# Mutating a nanobody against the protocadherin-like wing polarity protein stan

The target, arthropod protocadherin-like wing polarity protein stan (possibly a single domain): MLSSAWSPLESEYCEVVLDQPCPTNWWGYPVCGPCHCNVDKGYDGDCNKTTGECRCEENHYQPADSDSCYDCDCYLVGSYGGACDPITGQCHCRPGVIGRRCDQCANAFAQVTIMGCESE

The starting nanobody, numbered sequentially rather than by antibody convention: EVQLVESGGGLVQPGGSLRLSCAASGRTSSLELMGWFRQAPGQEREFVALILLKDGRSDYSDSAKGRFTISRDNAKNTVYLQMNSLKPEDTGVYFCAAFEYDDSDFDYWGQGTQVTVSS

Backbone model:
């Protein structure tokens, strides 16, 4: 019957053979398999070279019970940068600023500024 | 130490456009965030736009959304503010600001460039 073309000469499973770590988007040296990380879910496409665990894009976080990464979406006026806690998504707020995105003040009459929360 | 130099301000008619530039020099490698604030006479300085230098993510004030666009050119250590559909309310001195990410909270400010929107 008809057989699919295959070739041991492409020896991909022999690339143990690689005297170096797995390339980008592959993991599990020395055998190296693909990460299979779905970029549509916020992963960067690469994974942990030892475990195959997908990693989020920069400034994204992944809740423990989710298969997706979410944008930290830090409010830049109220935050120290764009990074957040990798699990909870909590941005690093300026003094007195609260909220996951650092976009709120506990005092309803205050506003978020680059100096923190200030009354109008 | 970081120095910021703004340019591009001027007089423009309502509905017109201006492009502001802010060039950073000095020890710019520690900068994470840059942007624009403005101040009209007798008023407090207000946020206009901020951009993360690493990935380009930006935030705008409500008055700037839809009309202004902040962008960066990291090779030149420069950020830009493209201002379209300008209104008399946009008149003021526009200051560039730069921020480092660390516990020191050290800030840098430019000298400002005047924007006047008037017939």
């Amino acid at each position: 019957m008809l057989s699919s073309a295959w070739s041991p000469l492409e020896s991909e499973y022999c690339e143990v053979v690689l005297d170096q770590p797995c390339p980008t988007n592959w993991w599990g040296y020395p055998v190296c398999g693909p990460c299979h990380c779905n970029v549509d879910k916020g992963y960067d496409g690469d994974c942990n070279k030892t475990t195959g665990e997908c990693r989020c894009e920069e400034n994204h976080y992944q809740p423990a019970d989710s298969d997706s990464c979410y944008d930290c979406d830090c409010y830049l006026v109220g935050s120290y940068g764009g990074a957040c806690d990798p699990i909870t998504g909590q941005c690093h707020c300026r003094p007195g600023v609260i909220g996951r995105r650092c976009d709120q003040c506990a005092n309803a009459f205050a506003q978020v500024t680059i100096m923190g929360c200030e009354s109008e | 130490e970081v120095q910021l130099v703004e340019s591009g301000g001027g007089l423009v008619q309502p509905g017109g456009s201006l492009r502001l530039s802010c060039a950073a020099s000095g020890r710019t490698s520690s900068l994470e965030l840059m942007g624009w604030f403005r101040q009209a006479p007798g008023q407090e300085r207000e946020f206009v736009a901020l951009i993360l230098l690493k990935d380009g993510r930006s935030d705008y004030s409500d008055s700037a959304k839809g009309r202004f666009t902040i962008s960066r050119d990291n090779a030149k250590n420069t950020v830009y503010l493209q201002m379209n559909s300008l209104k008399p309310e946009d008149t003021g001195v526009y200051f560039c600001a730069a921020f480092e990410y660390d516990d020191s909270d050290f800030d840098y400010w430019g000298q400002g460039t005047q924007v006047t929107v008037s017939s």

All structures and outcomes here came from computer prediction, and none was measured in a laboratory.

## L50Y

The starting nanobody served as the reference. L50Y replaced its CDR2 residue Leu50, which rested against the target's Leu76 and Val77. The modelled interaction got much weaker, and the mutant could not be placed reliably. An aromatic ring was probably too bulky for this hydrophobic contact.

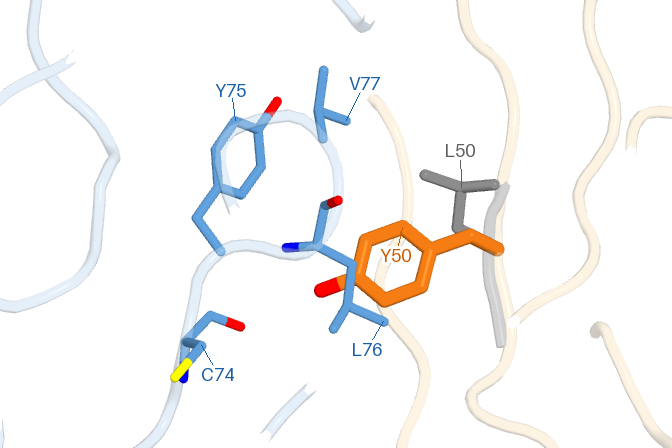
L50Y overlaid on the earlier pose, with the old side chain gray, the new one orange and target residues Cys74 to Val77 blue. Each close-up shows one of several predicted models, with close polar atoms joined by dashes; the text counts only contacts that most of the models share.

## F99I

Phe99, in the binder's CDR3, lay against target Ile114. With F99I, computed binding stayed about level, and the reference was kept. Isoleucine only grazed target Arg94, suggesting that neither the ring nor its contact with Ile114 was essential.

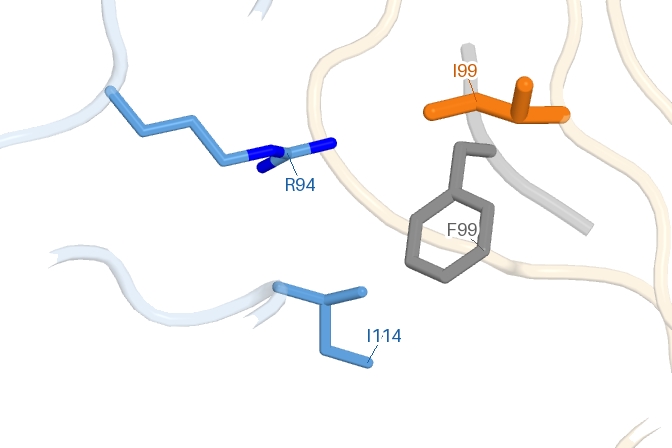
F99I with target Arg94 and Ile114.

## L50P

L50P put proline in place of the binder leucine touching target Leu76 and Val77. This design came out far behind in the prediction, with no dependable binding geometry. Proline lacks leucine's reach and a backbone NH, so it may have disturbed both the contact and the supporting strand.

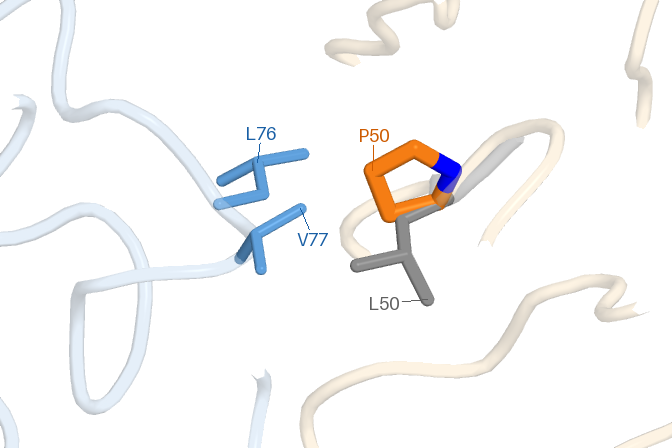
L50P overlaid on the earlier pose, beside target Leu76 and Val77.

## R57N

The binder's Arg57, in CDR2, brushed target Asp71, Asp73 and Leu76. Computed binding went down with R57N. Asparagine still skimmed Asp71 and Leu76 but no longer reached Asp73. A long, positive side chain likely suited this acidic patch better than a short, neutral one.

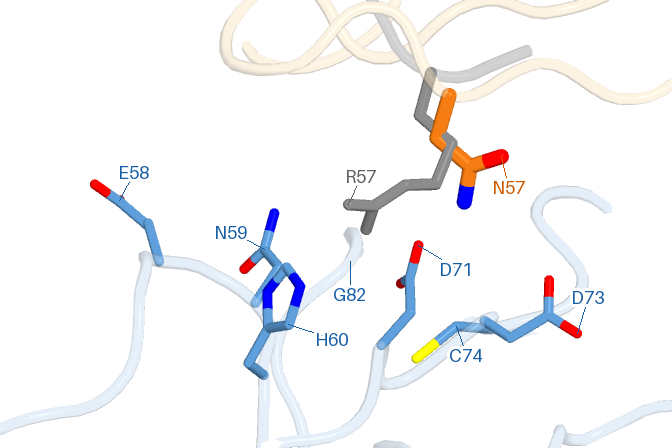
R57N among target residues including Asn59, Asp71 and Asp73.

## L52V

L52V shortened a CDR2 leucine that nestled against target Leu76, Gly81 and Gly82. The modelled interface deteriorated sharply, and the nanobody's placement became uncertain. Glycines leave the target's backbone exposed to close contact, and valine was perhaps too short to cover it.

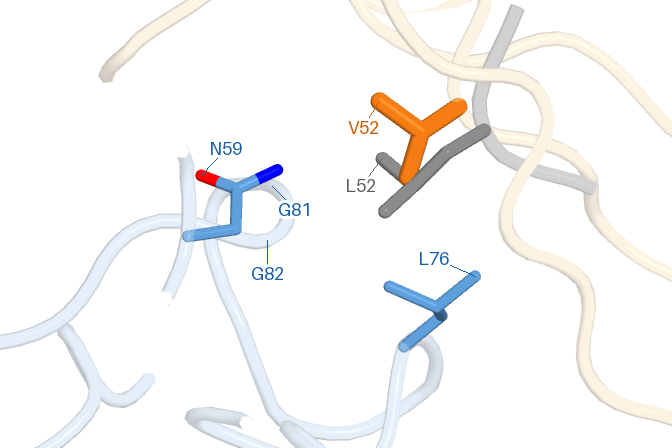
L52V with target Asn59, Leu76, Gly81 and Gly82.

## Y101F

Y101F removed the hydroxyl from the binder's Tyr101, a CDR3 residue with no lasting hold on the target. The design outperformed the reference in silico and replaced it. Phe101 settled against target Tyr80 and Gly81. Burying a hydroxyl without a hydrogen-bond partner is costly, which may explain why the plain ring fitted better.

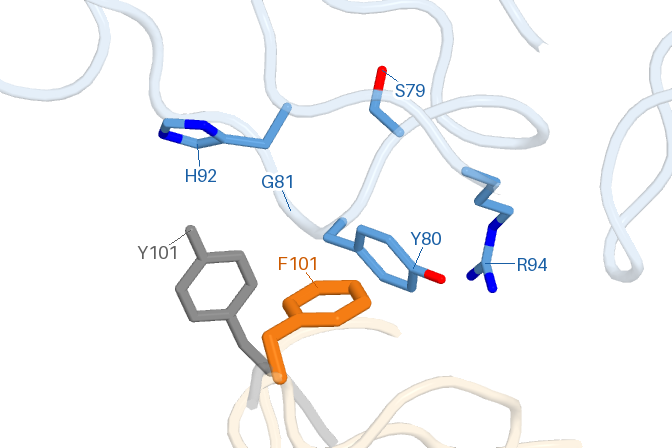
Y101F with target residues including Tyr80, Gly81 and Arg94.

## S58Y/F99W

Two binder side chains grew together: Ser58 in CDR2, which lightly touched target Leu76, and Phe99, which now just grazed target Arg94. Computed binding fell steeply, and no trustworthy arrangement emerged. Either large ring could have crowded the interface, but their effects could not be separated.

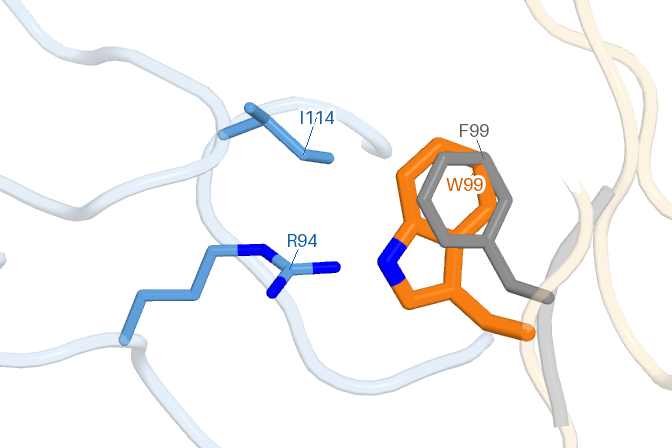
F99W with target Arg94 and Ile114.

## R57L/D105E

In this reference, binder Arg57 lay against target Asp73 and Leu76, forming a salt bridge with Asp73 and a hydrogen bond to the Cys74 backbone, despite the nearby positive charge of target Arg101. R57L was paired with D105E, at a CDR3 position lacking regular target contact.

The pair underperformed badly in silico. Leu57 merely skimmed target Asn59, Leu76 and Gly82, and Glu105 stayed unengaged. Binder Leu33 and Lys54 lost their respective contacts with target Leu76 and Glu58, while binder Asp55 came close to the like-charged Glu58. Losing arginine's polar bonds was a plausible cause, although D105E may have contributed.

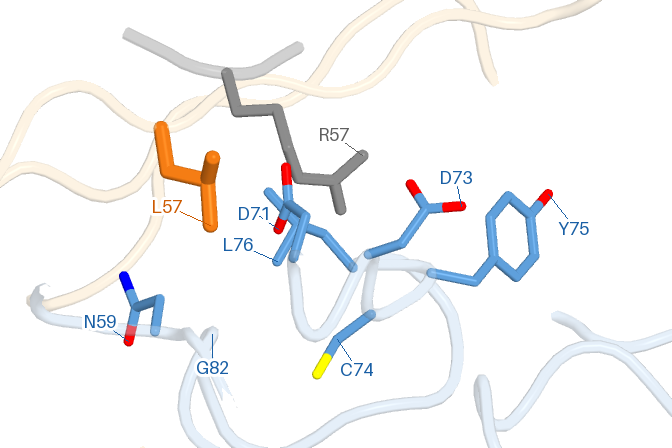
R57L with target residues including Asp73, Cys74 and Leu76.

## F101Y/D103S

This design restored the hydroxyl to binder Phe101, which sat against target Tyr80 and Gly81, and changed Asp103, a CDR3 residue with no consistent partner. It came out behind in the prediction. Tyr101 lost the ring's contacts, while Ser103 brushed target Tyr80 and binder Phe99 leaned on target Arg94. Those gains apparently did not compensate, though neither mutation was isolated here.

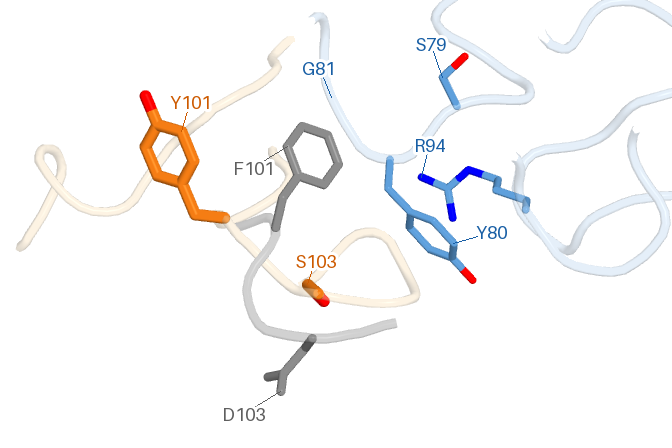
F101Y/D103S with target Ser79, Tyr80, Gly81 and Arg94.

## D105P

The binder's Asp105 had no persistent contact with the target. With D105P the modelled interaction got stronger, and this became the reference, carrying Y101F as well. Pro105 lay against target Tyr80. Proline rings often stack well on aromatic side chains, and this one may also have stiffened CDR3 in a useful shape.

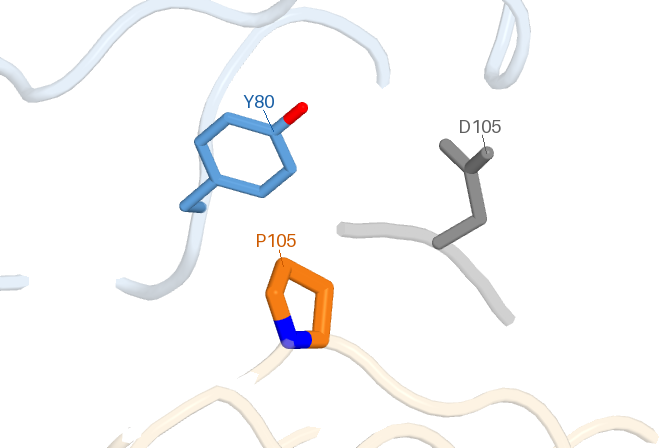
D105P beside target Tyr80, with the old binder overlaid on the new pose.

## F99G

F99G removed the side chain of binder Phe99, whose only target contact was a glancing one with Arg94. The modelled interface deteriorated severely, leaving no credible docked position. So faint a contact did not explain the loss. Since isoleucine had been tolerated, hydrophobic bulk here may have supported CDR3 itself.

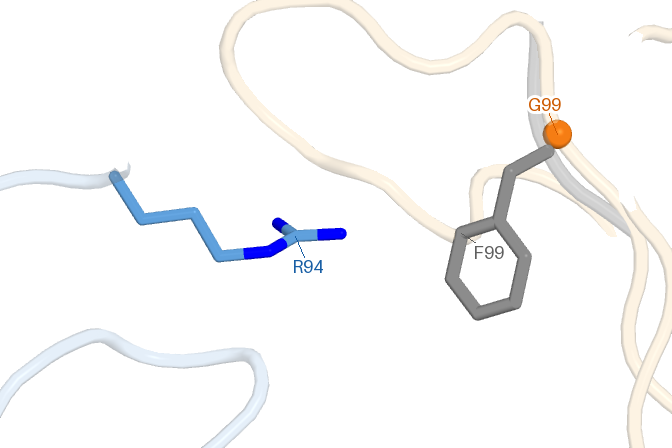
F99G overlaid on the earlier pose, near target Arg94.

## L50V

L50V kept binder position 50 hydrophobic but shortened the side chain that met target Leu76 and Val77. Computed binding dropped sharply, and the complex could not be modelled with confidence. Together with the tyrosine and proline results, this suggested a site closely matched to leucine's length and shape.

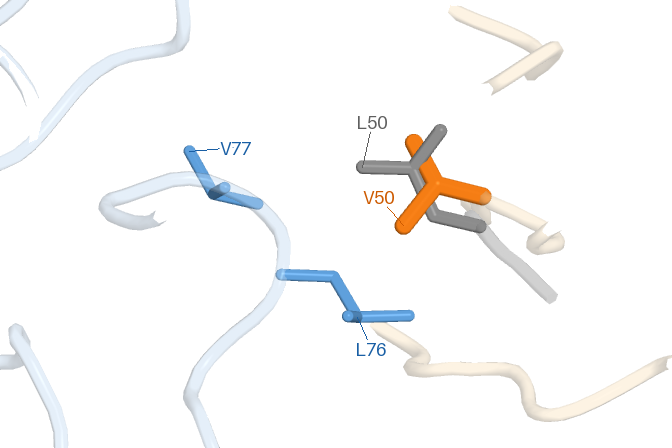
L50V with target Leu76 and Val77.

## L52H/R57N

Both mutations lay in the binder's CDR2, where Leu52 rested on target Leu76 and Gly82, and Arg57 now only brushed target Asp71, Asp73 and Leu76. The design finished far behind in the prediction, without a well-defined placement. R57N alone had been unfavorable earlier, and polar histidine may have added a poor fit against Leu76, but their shares were unknown.

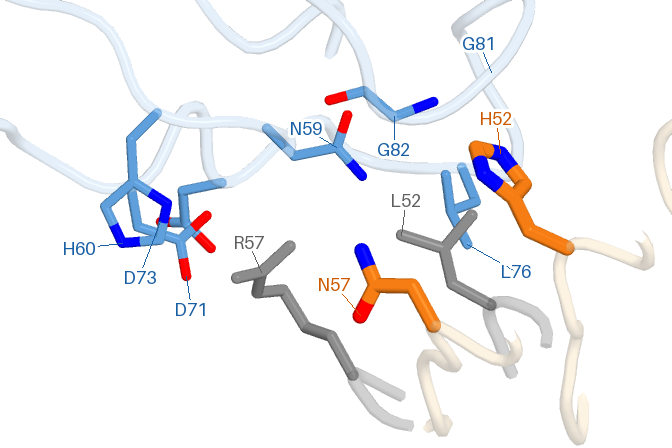
L52H/R57N with target residues including Asp73, Leu76 and Gly82.

## F101Y

This time the hydroxyl was the only change to binder Phe101, still in contact with target Tyr80 and Gly81. The modelled interaction became much weaker. Tyr101 retained Tyr80 but lost Gly81, consistent with the hydroxyl keeping the ring from seating fully.

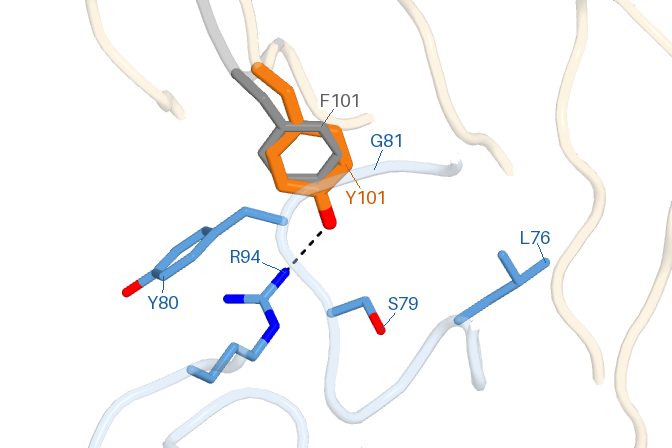
F101Y with target residues including Tyr80 and Gly81.

## D55S/F106L

The binder's Asp55, in CDR2, made only slight contact with target Asn59, and Phe106, in CDR3, had no regular partner on the target. Computed binding went up with D55S/F106L, and both mutations joined the reference. Neither new residue held a target contact, so the reason was unclear. Removing a negative charge near an acidic surface or reshaping CDR3 might have helped, but neither mutation was tested alone.

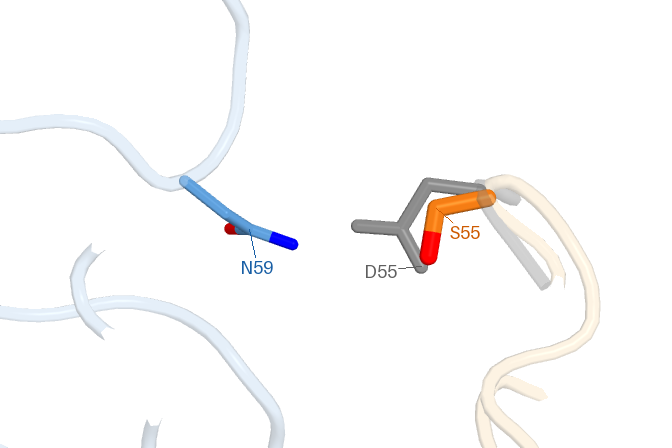
D55S beside target Asn59.

## D59I

Binder Asp59, in CDR2, lay against target Tyr75 and Leu76 and hydrogen-bonded to the Leu76 backbone. D59I underperformed by a wide margin in silico, and its position on the target was unresolved. Isoleucine's side chain cannot accept a hydrogen bond, so the mutation probably removed a polar anchor, however hydrophobic the neighbors were.

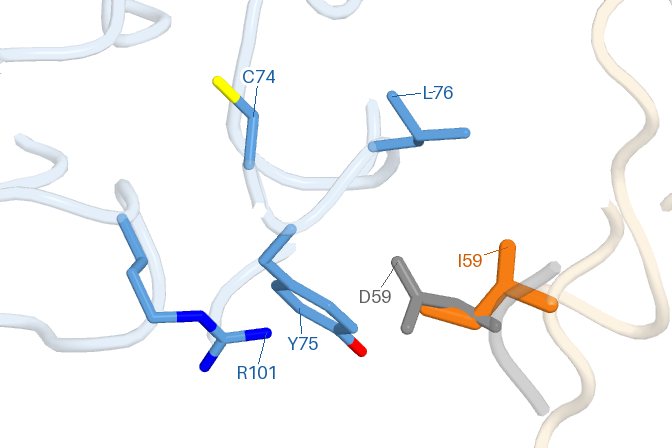
D59I with target Cys74, Tyr75, Leu76 and Arg101.

## The resulting nanobody

The best design carried D55S/Y101F/D105P/F106L. It came out far ahead of the starting nanobody in the prediction, with a confidently modelled interface.

Its sequence: EVQLVESGGGLVQPGGSLRLSCAASGRTSSLELMGWFRQAPGQEREFVALILLKSGRSDYSDSAKGRFTISRDNAKNTVYLQMNSLKPEDTGVYFCAAFEFDDSPLDYWGQGTQVTVSS

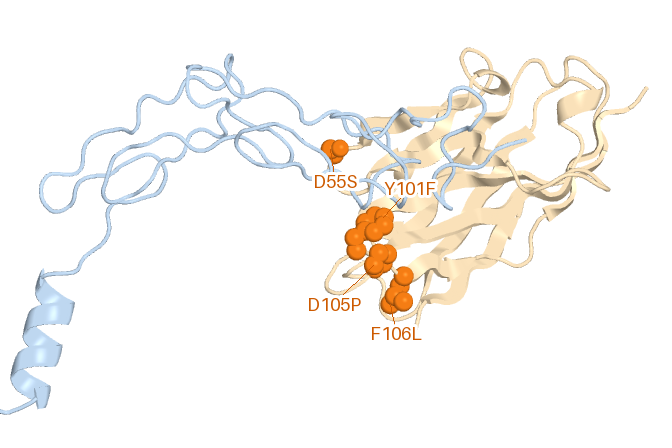
The final complex, with the target pale blue, the binder pale orange and side chains that differ from the start as orange spheres.

## What this target wants from a binder

The predictions favored a close hydrophobic fit around the target's loop residues Leu76 and Val77. Binder Leu33, Leu50 and Leu52 surrounded Leu76, while Phe47 and Leu50 met Val77. Leucine was preferred at 50 and 52, where even valine sharply lowered computed binding.

Polar binder residues framed this core. Asp59 hydrogen-bonded to the target's Leu76 backbone, and Arg57 paired with target Asp73 and the Cys74 backbone. Designs replacing either fared worse in silico. Binder Lys54 formed a salt bridge with target Glu58, Glu32 bonded to the target's Gly82 backbone, and framework residues Phe37 and Trp109 covered target Ile114, although these positions were never mutated.

At target Tyr80 and Gly81, the predictions favored nonpolar rings: phenylalanine at binder position 101, touching both, and proline at 105, against Tyr80. Position 99 appeared to need hydrophobic bulk, with phenylalanine or isoleucine serving equally. Ser55 and Leu106 were favored only as a pair. The predictions argued against resizing the core leucines, removing the polar bonds at 57 and 59, or placing glycine at 99 or tyrosine at 101.